# Replacements in a minibinder for an HxlR family transcriptional regulator

Target, an HxlR family transcriptional regulator: MLKFKGNEYSCSMELTLDIIGGKWKPLIIWHLGKKTMRFSELKKTLPNITQKMLTQQLRALEEDQLVNRFVYTQVPPKVEYSLTERGKTLLPVLSTLCEWAIGYSNSLEDN

Starting binder: SSSLSEEEREEVLRIFVSWIAPAIRALAKELKKKGNEKELKKLREWVEKMLSKAARNLGLPQSFAEELVEEVMSS

Backbone model:
């Protein structure tokens, strides 16, 4: 567990991204890598994100062709988000970043 | 396996770097301000190793990773 400015973080990627105010995109990719999600499901995985912010982040990810937005033509209508093949290529990079950040943080605290 | 071209994989890595670079630069700036050269060297080594591995995971040449390291660390 990493601590910075009175907060606790599960990996230093979260800490790093929290400093710059743009942390949601990697986290969104990370969670969508586990399964396809509706907006409300994704919002629940991102503590304290506002609805407006999540909408903006998903729009940016869709524009970068990292996330698909799919509207099912059924009654009632269903909207889901998933990773594109391009977006999936980021998952190993994010995993590697988190592994290194955790290892680095542990070495600082344990010594 | 990836159906993405090398150019597409380069673009993905550049997008990812654009997300993390401001945080890395902010940390580097603070370390330079404090004269903490030991930690600044460790930060650079960390960035080099991370981007080298990211490039390998995407099937990209190491020279591309080196280019990105310089873009991140030179600001």
């Amino acid at each position: 567990m990493l601590k910075f400015k009175g907060n606790e973080y599960s990996c230093s990627m979260e800490l790093t991204l929290d400093i710059i105010g743009g942390k949601w995109k990697p986290l969104i990719i990370w969670h969508l890598g586990k399964k396809t999600m509706r907006f409300s499901e994704l919002k629940k995985t991102l503590p304290n994100i506002t609805q407006k912010m999540l909408t903006q982040q998903l729009r940016a990810l869709e524009e970068d062709q990292l996330v698909n937005r799919f509207v099912y033509t059924q009654v009632p209508p269903k909207v889901e988000y998933s990773l594109t093949e391009r977006g999936k290529t980021l998952l190993p990079v994010l995993s590697t970043l988190c592994e290194w950040a955790i290892g680095y943080s542990n070495s600082l605290e344990d010594n | 396996s990836s159906s993405l071209s090398e150019e597409e994989r380069e673009e993905v890595l550049r997008i990812f770097v654009s997300w993390i670079a401001p945080a890395i630069r902010a940390l580097a700036k603070e370390l330079k301000k404090k004269g903490n050269e030991k930690e600044l060297k460790k930060l650079r080594e960390w960035v080099e190793k991370m981007l080298s591995k990211a490039a390998r995971n995407l099937g990209l040449p190491q020279s591309f990773a080196e280019e990105l390291v310089e873009e991140v660390m030179s600001s």

None of these binders has been made or assayed, so every structure and binding effect is a computed prediction.

## F16Y/K49E/M50F

Binder Phe16, in helix 1, rests against target Leu90, Val93, Leu94 and Leu97. In helix 2, Met50 meets target Leu97 and Trp100, while Lys49 has no lasting contact. What do these replacements do?

Prediction: Binding is expected to be much weaker, and the starting design remains the lead. The mutant cannot be placed reliably. A hydroxyl among hydrophobic residues, or a rigid ring replacing methionine, may be responsible.

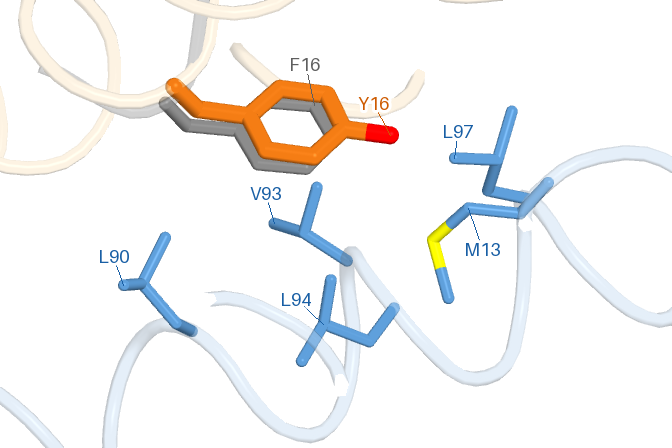
F16Y overlaid on the earlier pose, with the old side chain gray, the new one orange, and target residues including Leu90, Val93, Leu94 and Leu97 blue. Dashes in these pictures mark polar contacts in a single prediction; only those that persist from model to model count as bonds in the text.

## W46H

Binder Trp46, in helix 2, touches target Leu97 and Trp100. How does a smaller, more polar ring fare?

Prediction: W46H is predicted to boost binding and becomes the current lead. His46 meets target Trp100 and Tyr104, although binder Leu4 and Phe16 lose contact with target Arg86 and Leu90, respectively. Histidine may fit more easily beside the target's bulky aromatics.

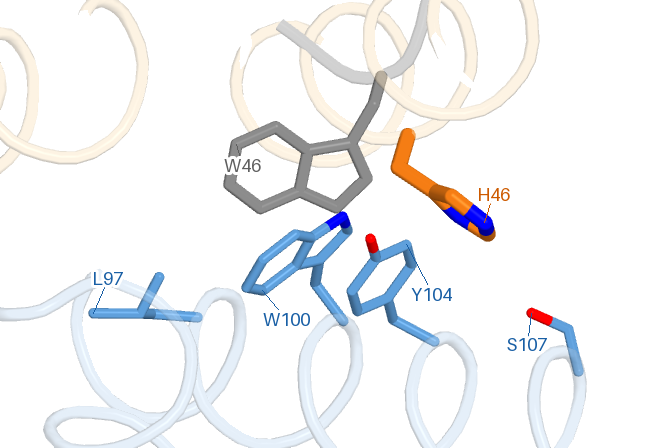
W46H beside target Leu97, Trp100, Tyr104 and Ser107.

## L27M/L31H/N57H

In binder helix 1, Leu27 grazes target Tyr104 and Leu31 has no consistent partner. Asn57, in helix 2, hydrogen-bonds to target Thr96 and the Pro92 backbone. What follows from replacing all three?

Prediction: This mutant is expected to be a stronger binder, and its replacements are kept. Met27 lies against target Trp100 and Tyr104, His31 brushes Tyr104, and His57 touches Pro92 without the hydrogen bonds. Flexible methionine covering the aromatics may outweigh that loss, though its effect is not isolated.

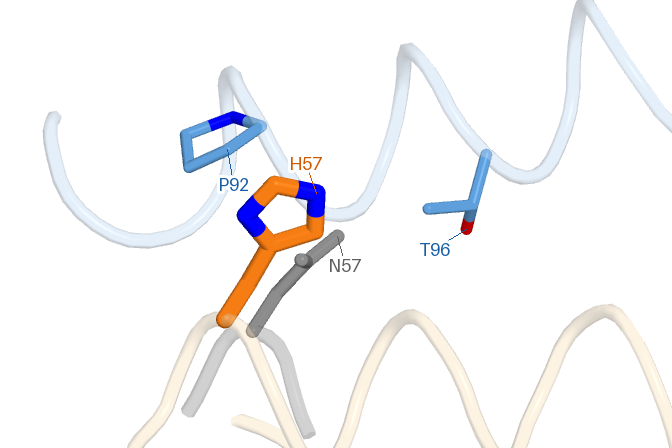
N57H beside target Pro92 and Thr96.

## L58I

Binder Leu58, in helix 2, contacts target Val93. Does moving its branch point matter?

Prediction: Predicted binding is about the same, so Leu58 stays. Ile58 reaches target Thr89 as well as Val93, but the two similarly sized hydrophobic side chains seem interchangeable.

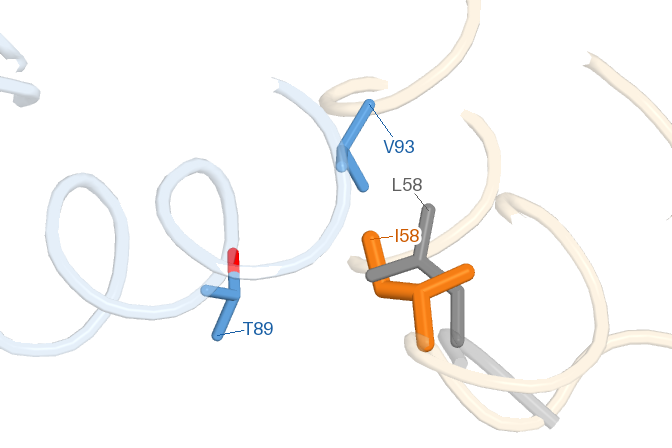
L58I beside target Thr89 and Val93.

## I20V/V47T

Binder Ile20, in helix 1, touches target Leu97, while Val47, in helix 2, has no regular contact. What comes of trimming one and giving the other a hydroxyl?

Prediction: Predicted binding is stronger, making this the current lead. Val20 still meets target Leu97, and Thr47 hydrogen-bonds to Trp100. That target ring gains binder Ile24 as a neighbor and loses His46, while binder Lys42 hydrogen-bonds to the backbone of target Ser107. A polar partner for the tryptophan's ring NH plausibly helps, though I20V may contribute.

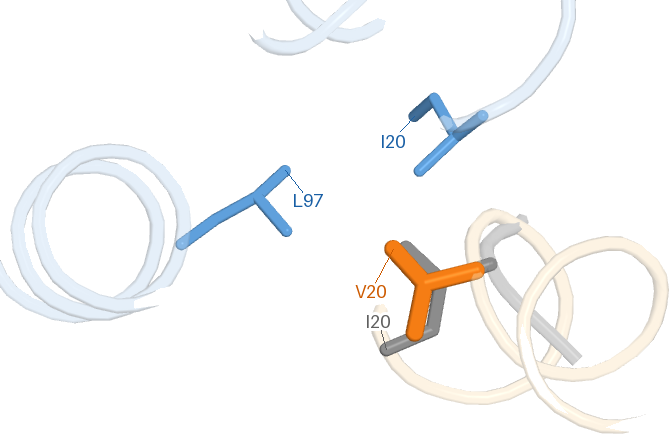
Binder replacement I20V beside the target's own Ile20 and Leu97.

## I24M/L58W

Binder Ile24, in helix 1, adjoins target Trp100, and binder Leu58 sits on target Val93. What happens with a longer chain and a large ring?

Prediction: The pair is predicted to diminish binding sharply and is dropped. No dependable complex emerges. Tryptophan may be too large for a site that accepts leucine or isoleucine, or Met24 may disturb the packing around target Trp100.

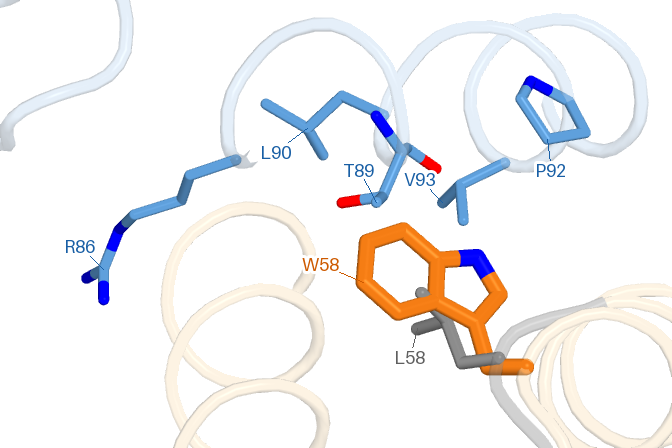
L58W overlaid on the earlier pose, near target Thr89, Pro92 and Val93.

## L4M/A54F

Binder Leu4, in the opening loop, touches target Arg86 and Thr89. Ala54, in helix 2, faces target Val93. How do methionine and phenylalanine compare?

Prediction: The mutant is expected to be a much weaker binder, so the current lead stands. Met4 retains only target Arg86, while Phe54 spreads over Val93, Thr96 and Leu97, and binder His57 gains a hydrogen bond to target Thr96. The added contacts do not explain the decline; perhaps the ring strains a closely packed spot.

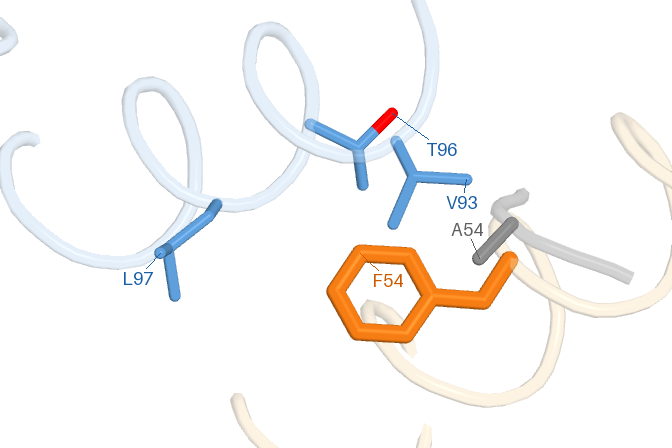
A54F beside target Val93, Thr96 and Leu97.

## S1A/E11L/I24H

The binder's terminal Ser1 skims target Thr89. In helix 1, Glu11 forms a salt bridge with target Arg86, and Ile24 contacts target Trp100. What is the effect of changing their polarity?

Prediction: The combination is predicted to be very harmful and is discarded. Its position on the target is uncertain. Leucine cannot form the salt bridge, and histidine may cover the tryptophan poorly; either could matter.

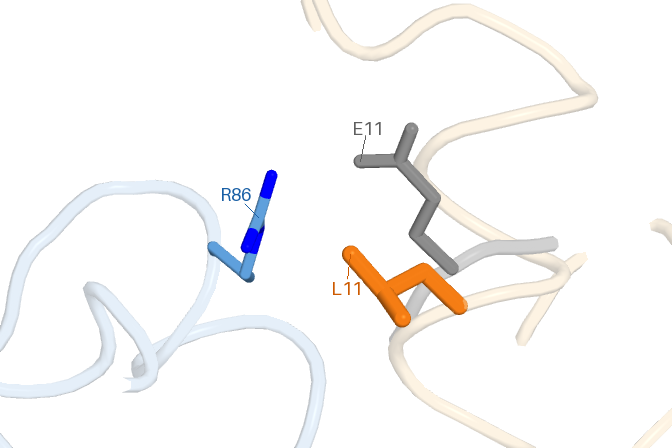
E11L beside target Arg86.

## I15A/M50I

Binder Ile15, in helix 1, leans on target Asp64, and binder Met50 spans target Thr96, Leu97 and Trp100. What do shorter side chains do here?

Prediction: Predicted binding is far weaker, and neither replacement is kept. With no trustworthy bound structure, lost packing at either site is only a possible explanation.

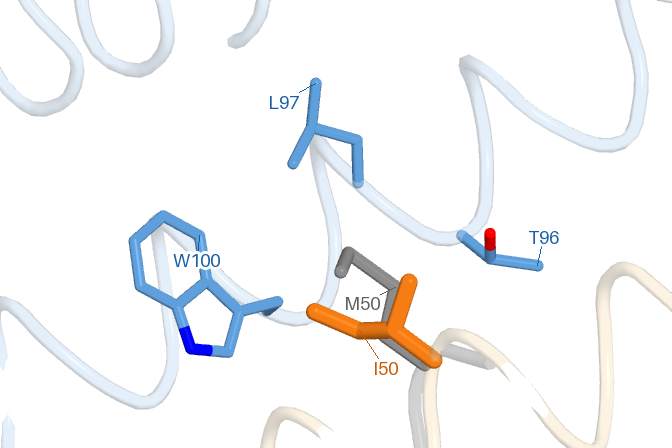
M50I beside target Thr96, Leu97 and Trp100.

## E11D/M50I/K53R

Binder Glu11 pairs with target Arg86, and Met50 covers target Thr96, Leu97 and Trp100. Lys53, in helix 2, touches target Thr96 and forms a salt bridge with Glu99. What if shapes change while charges stay?

Prediction: These replacements are predicted to diminish binding greatly, leaving the current lead in place. Arg53 preserves lysine's contacts, but Asp11 hardly reaches target Arg86, and Ile50 loses Thr96. The hydrogen bonds from binder Lys42 and Thr47 also disappear. Reduced reach at positions 11 and 50 is a likely cause.

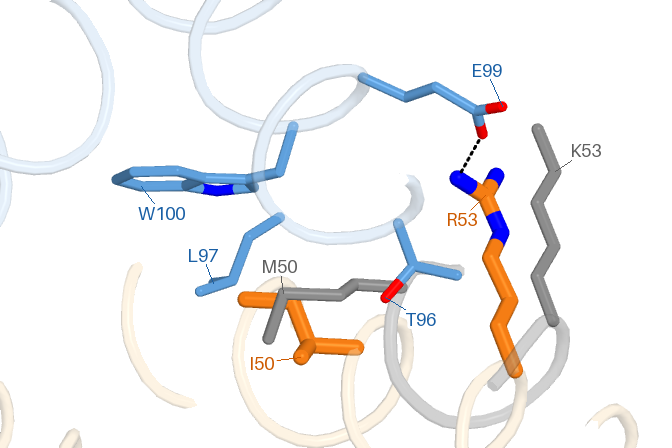
M50I/K53R beside target Thr96, Leu97, Glu99 and Trp100.

## E8Q/E39M

Binder Glu8, in helix 1, grazes target Arg86, while Glu39, in helix 2, brushes target Tyr104 and Leu108. Does removing their charges matter?

Prediction: The pair is predicted to be harmless, with no clear gain, and is not adopted. Gln8 has no stable partner, while Met39 lies along target Tyr104, Ser107, Leu108 and Asn111. Target Ser107 trades a hydrogen bond with binder Lys42 for one with His46. Extra contact at this edge seems to add little.

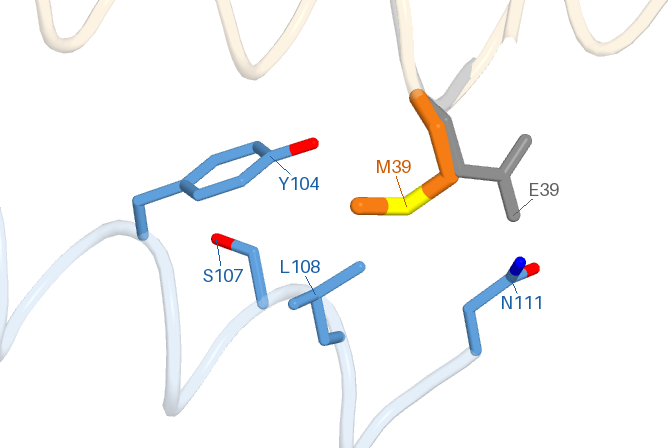
E39M beside target Tyr104, Ser107, Leu108 and Asn111.

## W19F/H46S

Binder Trp19, in helix 1, nestles among target Lys25, Pro26, Ile29, Leu61, Leu66 and Leu90. Binder His46 now meets target Gly103 and Tyr104. What happens when both shrink?

Prediction: This is expected to be a far weaker binder and is set aside. Phe19 misses target Leu61 and Leu66, Ser46 only skims Trp100, and binder Lys42 leaves target Ser107. Both smaller side chains probably leave space unfilled.

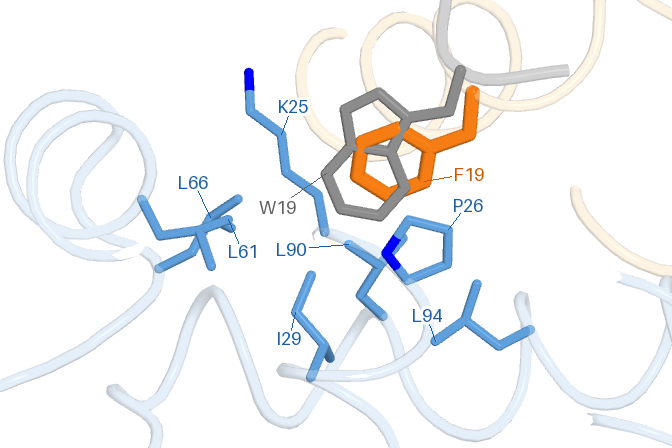
W19F among target Lys25, Pro26, Ile29, Leu61, Leu66 and Leu90.

## V20L/E39R

Binder Val20 contacts target Leu97, and Glu39 lightly touches target Tyr104 and Leu108. What do added bulk and a reversed charge bring?

Prediction: Predicted binding is essentially unchanged, and the current lead stays. Leu20 keeps target Leu97, and Arg39 rests on Leu108 and hydrogen-bonds to its backbone. Loss of binder Lys42's hydrogen bond to target Ser107 may offset that addition.

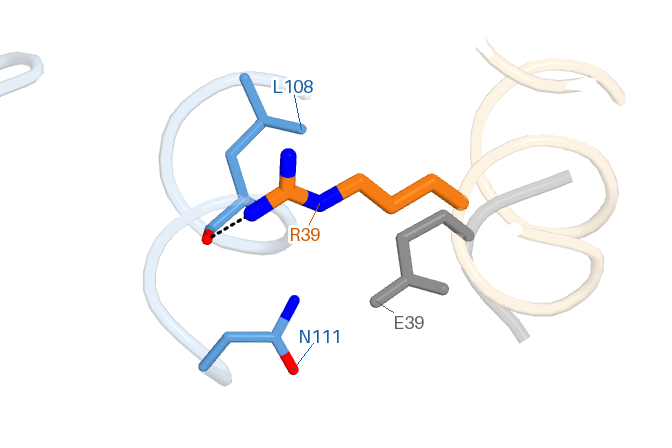
E39R beside target Leu108 and Asn111.

## W19F/E39K

Binder Trp19 fills the target pocket that includes Leu61 and Leu66, while Glu39 skirts target Tyr104 and Leu108. How does W19F fare alongside E39K, with binder His46 intact?

Prediction: Predicted binding is weaker, so this mutant is dropped. Lys39 touches target Leu108, and Phe19 again misses Leu61 and Leu66. Since position 39 tolerates methionine and arginine, the smaller ring is the likelier cause. The steeper decline with H46S suggests that His46 matters too.

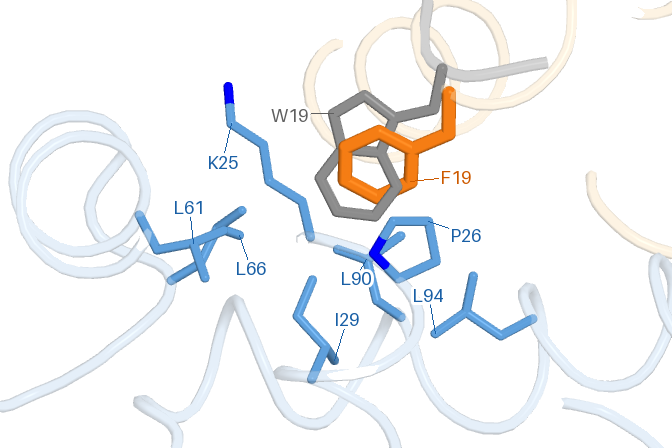
W19F with surrounding target residues, including Ile29, Leu61 and Leu66.

## F16M/M50I

Binder Phe16 covers target Val93, Leu94 and Leu97, and Met50 meets target Thr96, Leu97 and Trp100. How do other hydrophobic shapes perform?

Prediction: The pair is predicted to be severely harmful and is not retained. The mutant finds no convincing placement, suggesting that shape matters at one or both sites.

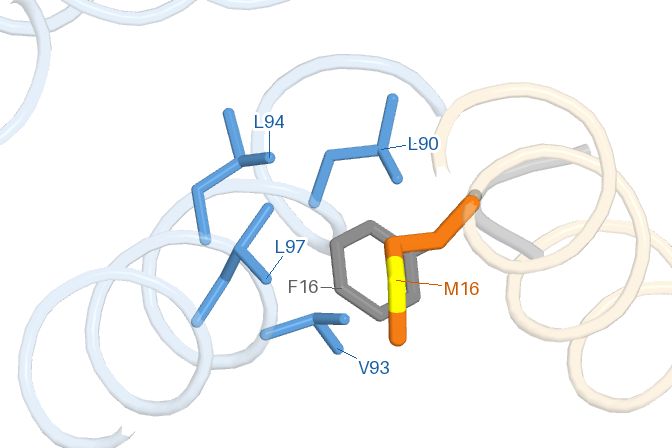
F16M beside target Leu90, Val93, Leu94 and Leu97.

## E67K

Binder Glu67, in helix 3, makes no sustained contact with the target. What does reversing its charge do?

Prediction: E67K is predicted to be neutral and is not carried forward. Lys67 also lacks a target partner, which probably explains the indifference.

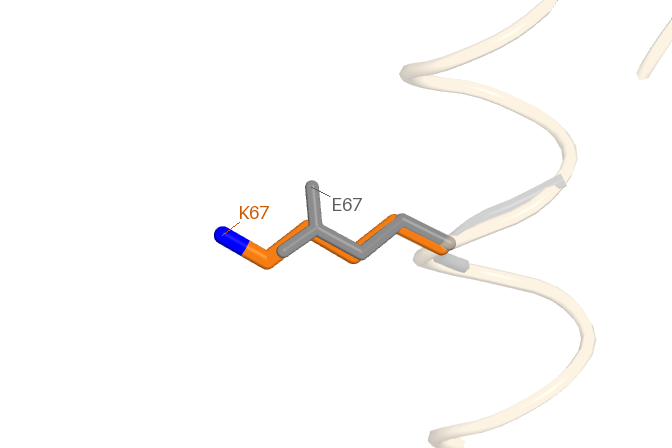
E67K, with no target residue near enough to draw.

## What this target wants from a binder

The best design carries I20V/L27M/L31H/W46H/V47T/N57H and is expected to be a much stronger binder than the start, with a confidently modelled interface.

Final binder: SSSLSEEEREEVLRIFVSWVAPAIRAMAKEHKKKGNEKELKKLREHTEKMLSKAARHLGLPQSFAEELVEEVMSS

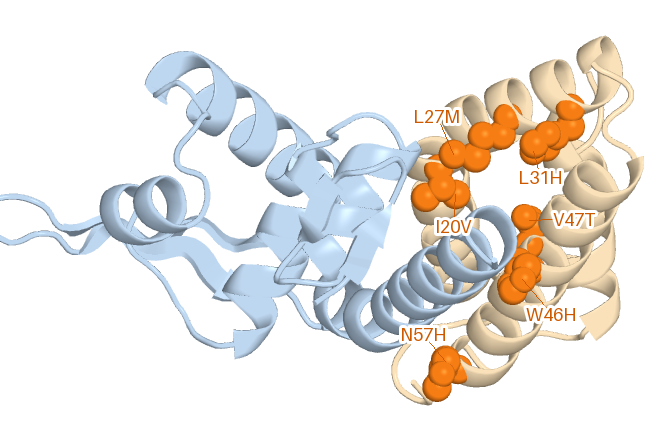
The final complex, with the target pale blue, the binder pale orange and side chains that differ from the start as orange spheres.

The predictions favor a hydrophobic center on the binder: large Trp19 reaching target Leu61 and Leu66, aromatic Phe16 over target Val93, Leu94 and Leu97, and flexible Met50 against target Thr96, Leu97 and Trp100. Every mutant lacking Met50 has much weaker predicted binding, although each carries other replacements too.

Around target Trp100 and Tyr104, they favor hydrophobic Ile24 and Met27, a modest ring in His46, and hydrogen bonds from Thr47 and His31. Long charged side chains at binder positions 11 and 53 pair with target Arg86 and Glu99, respectively.

Binder positions 20 and 58 accept similar aliphatic residues, and 39 and 67 tolerate charge reversal. Judging from combined replacements, the predictions argue against bulky rings at 54 or 58, a smaller ring at 19, replacing Phe16 or Met50, and shortening or neutralizing Glu11.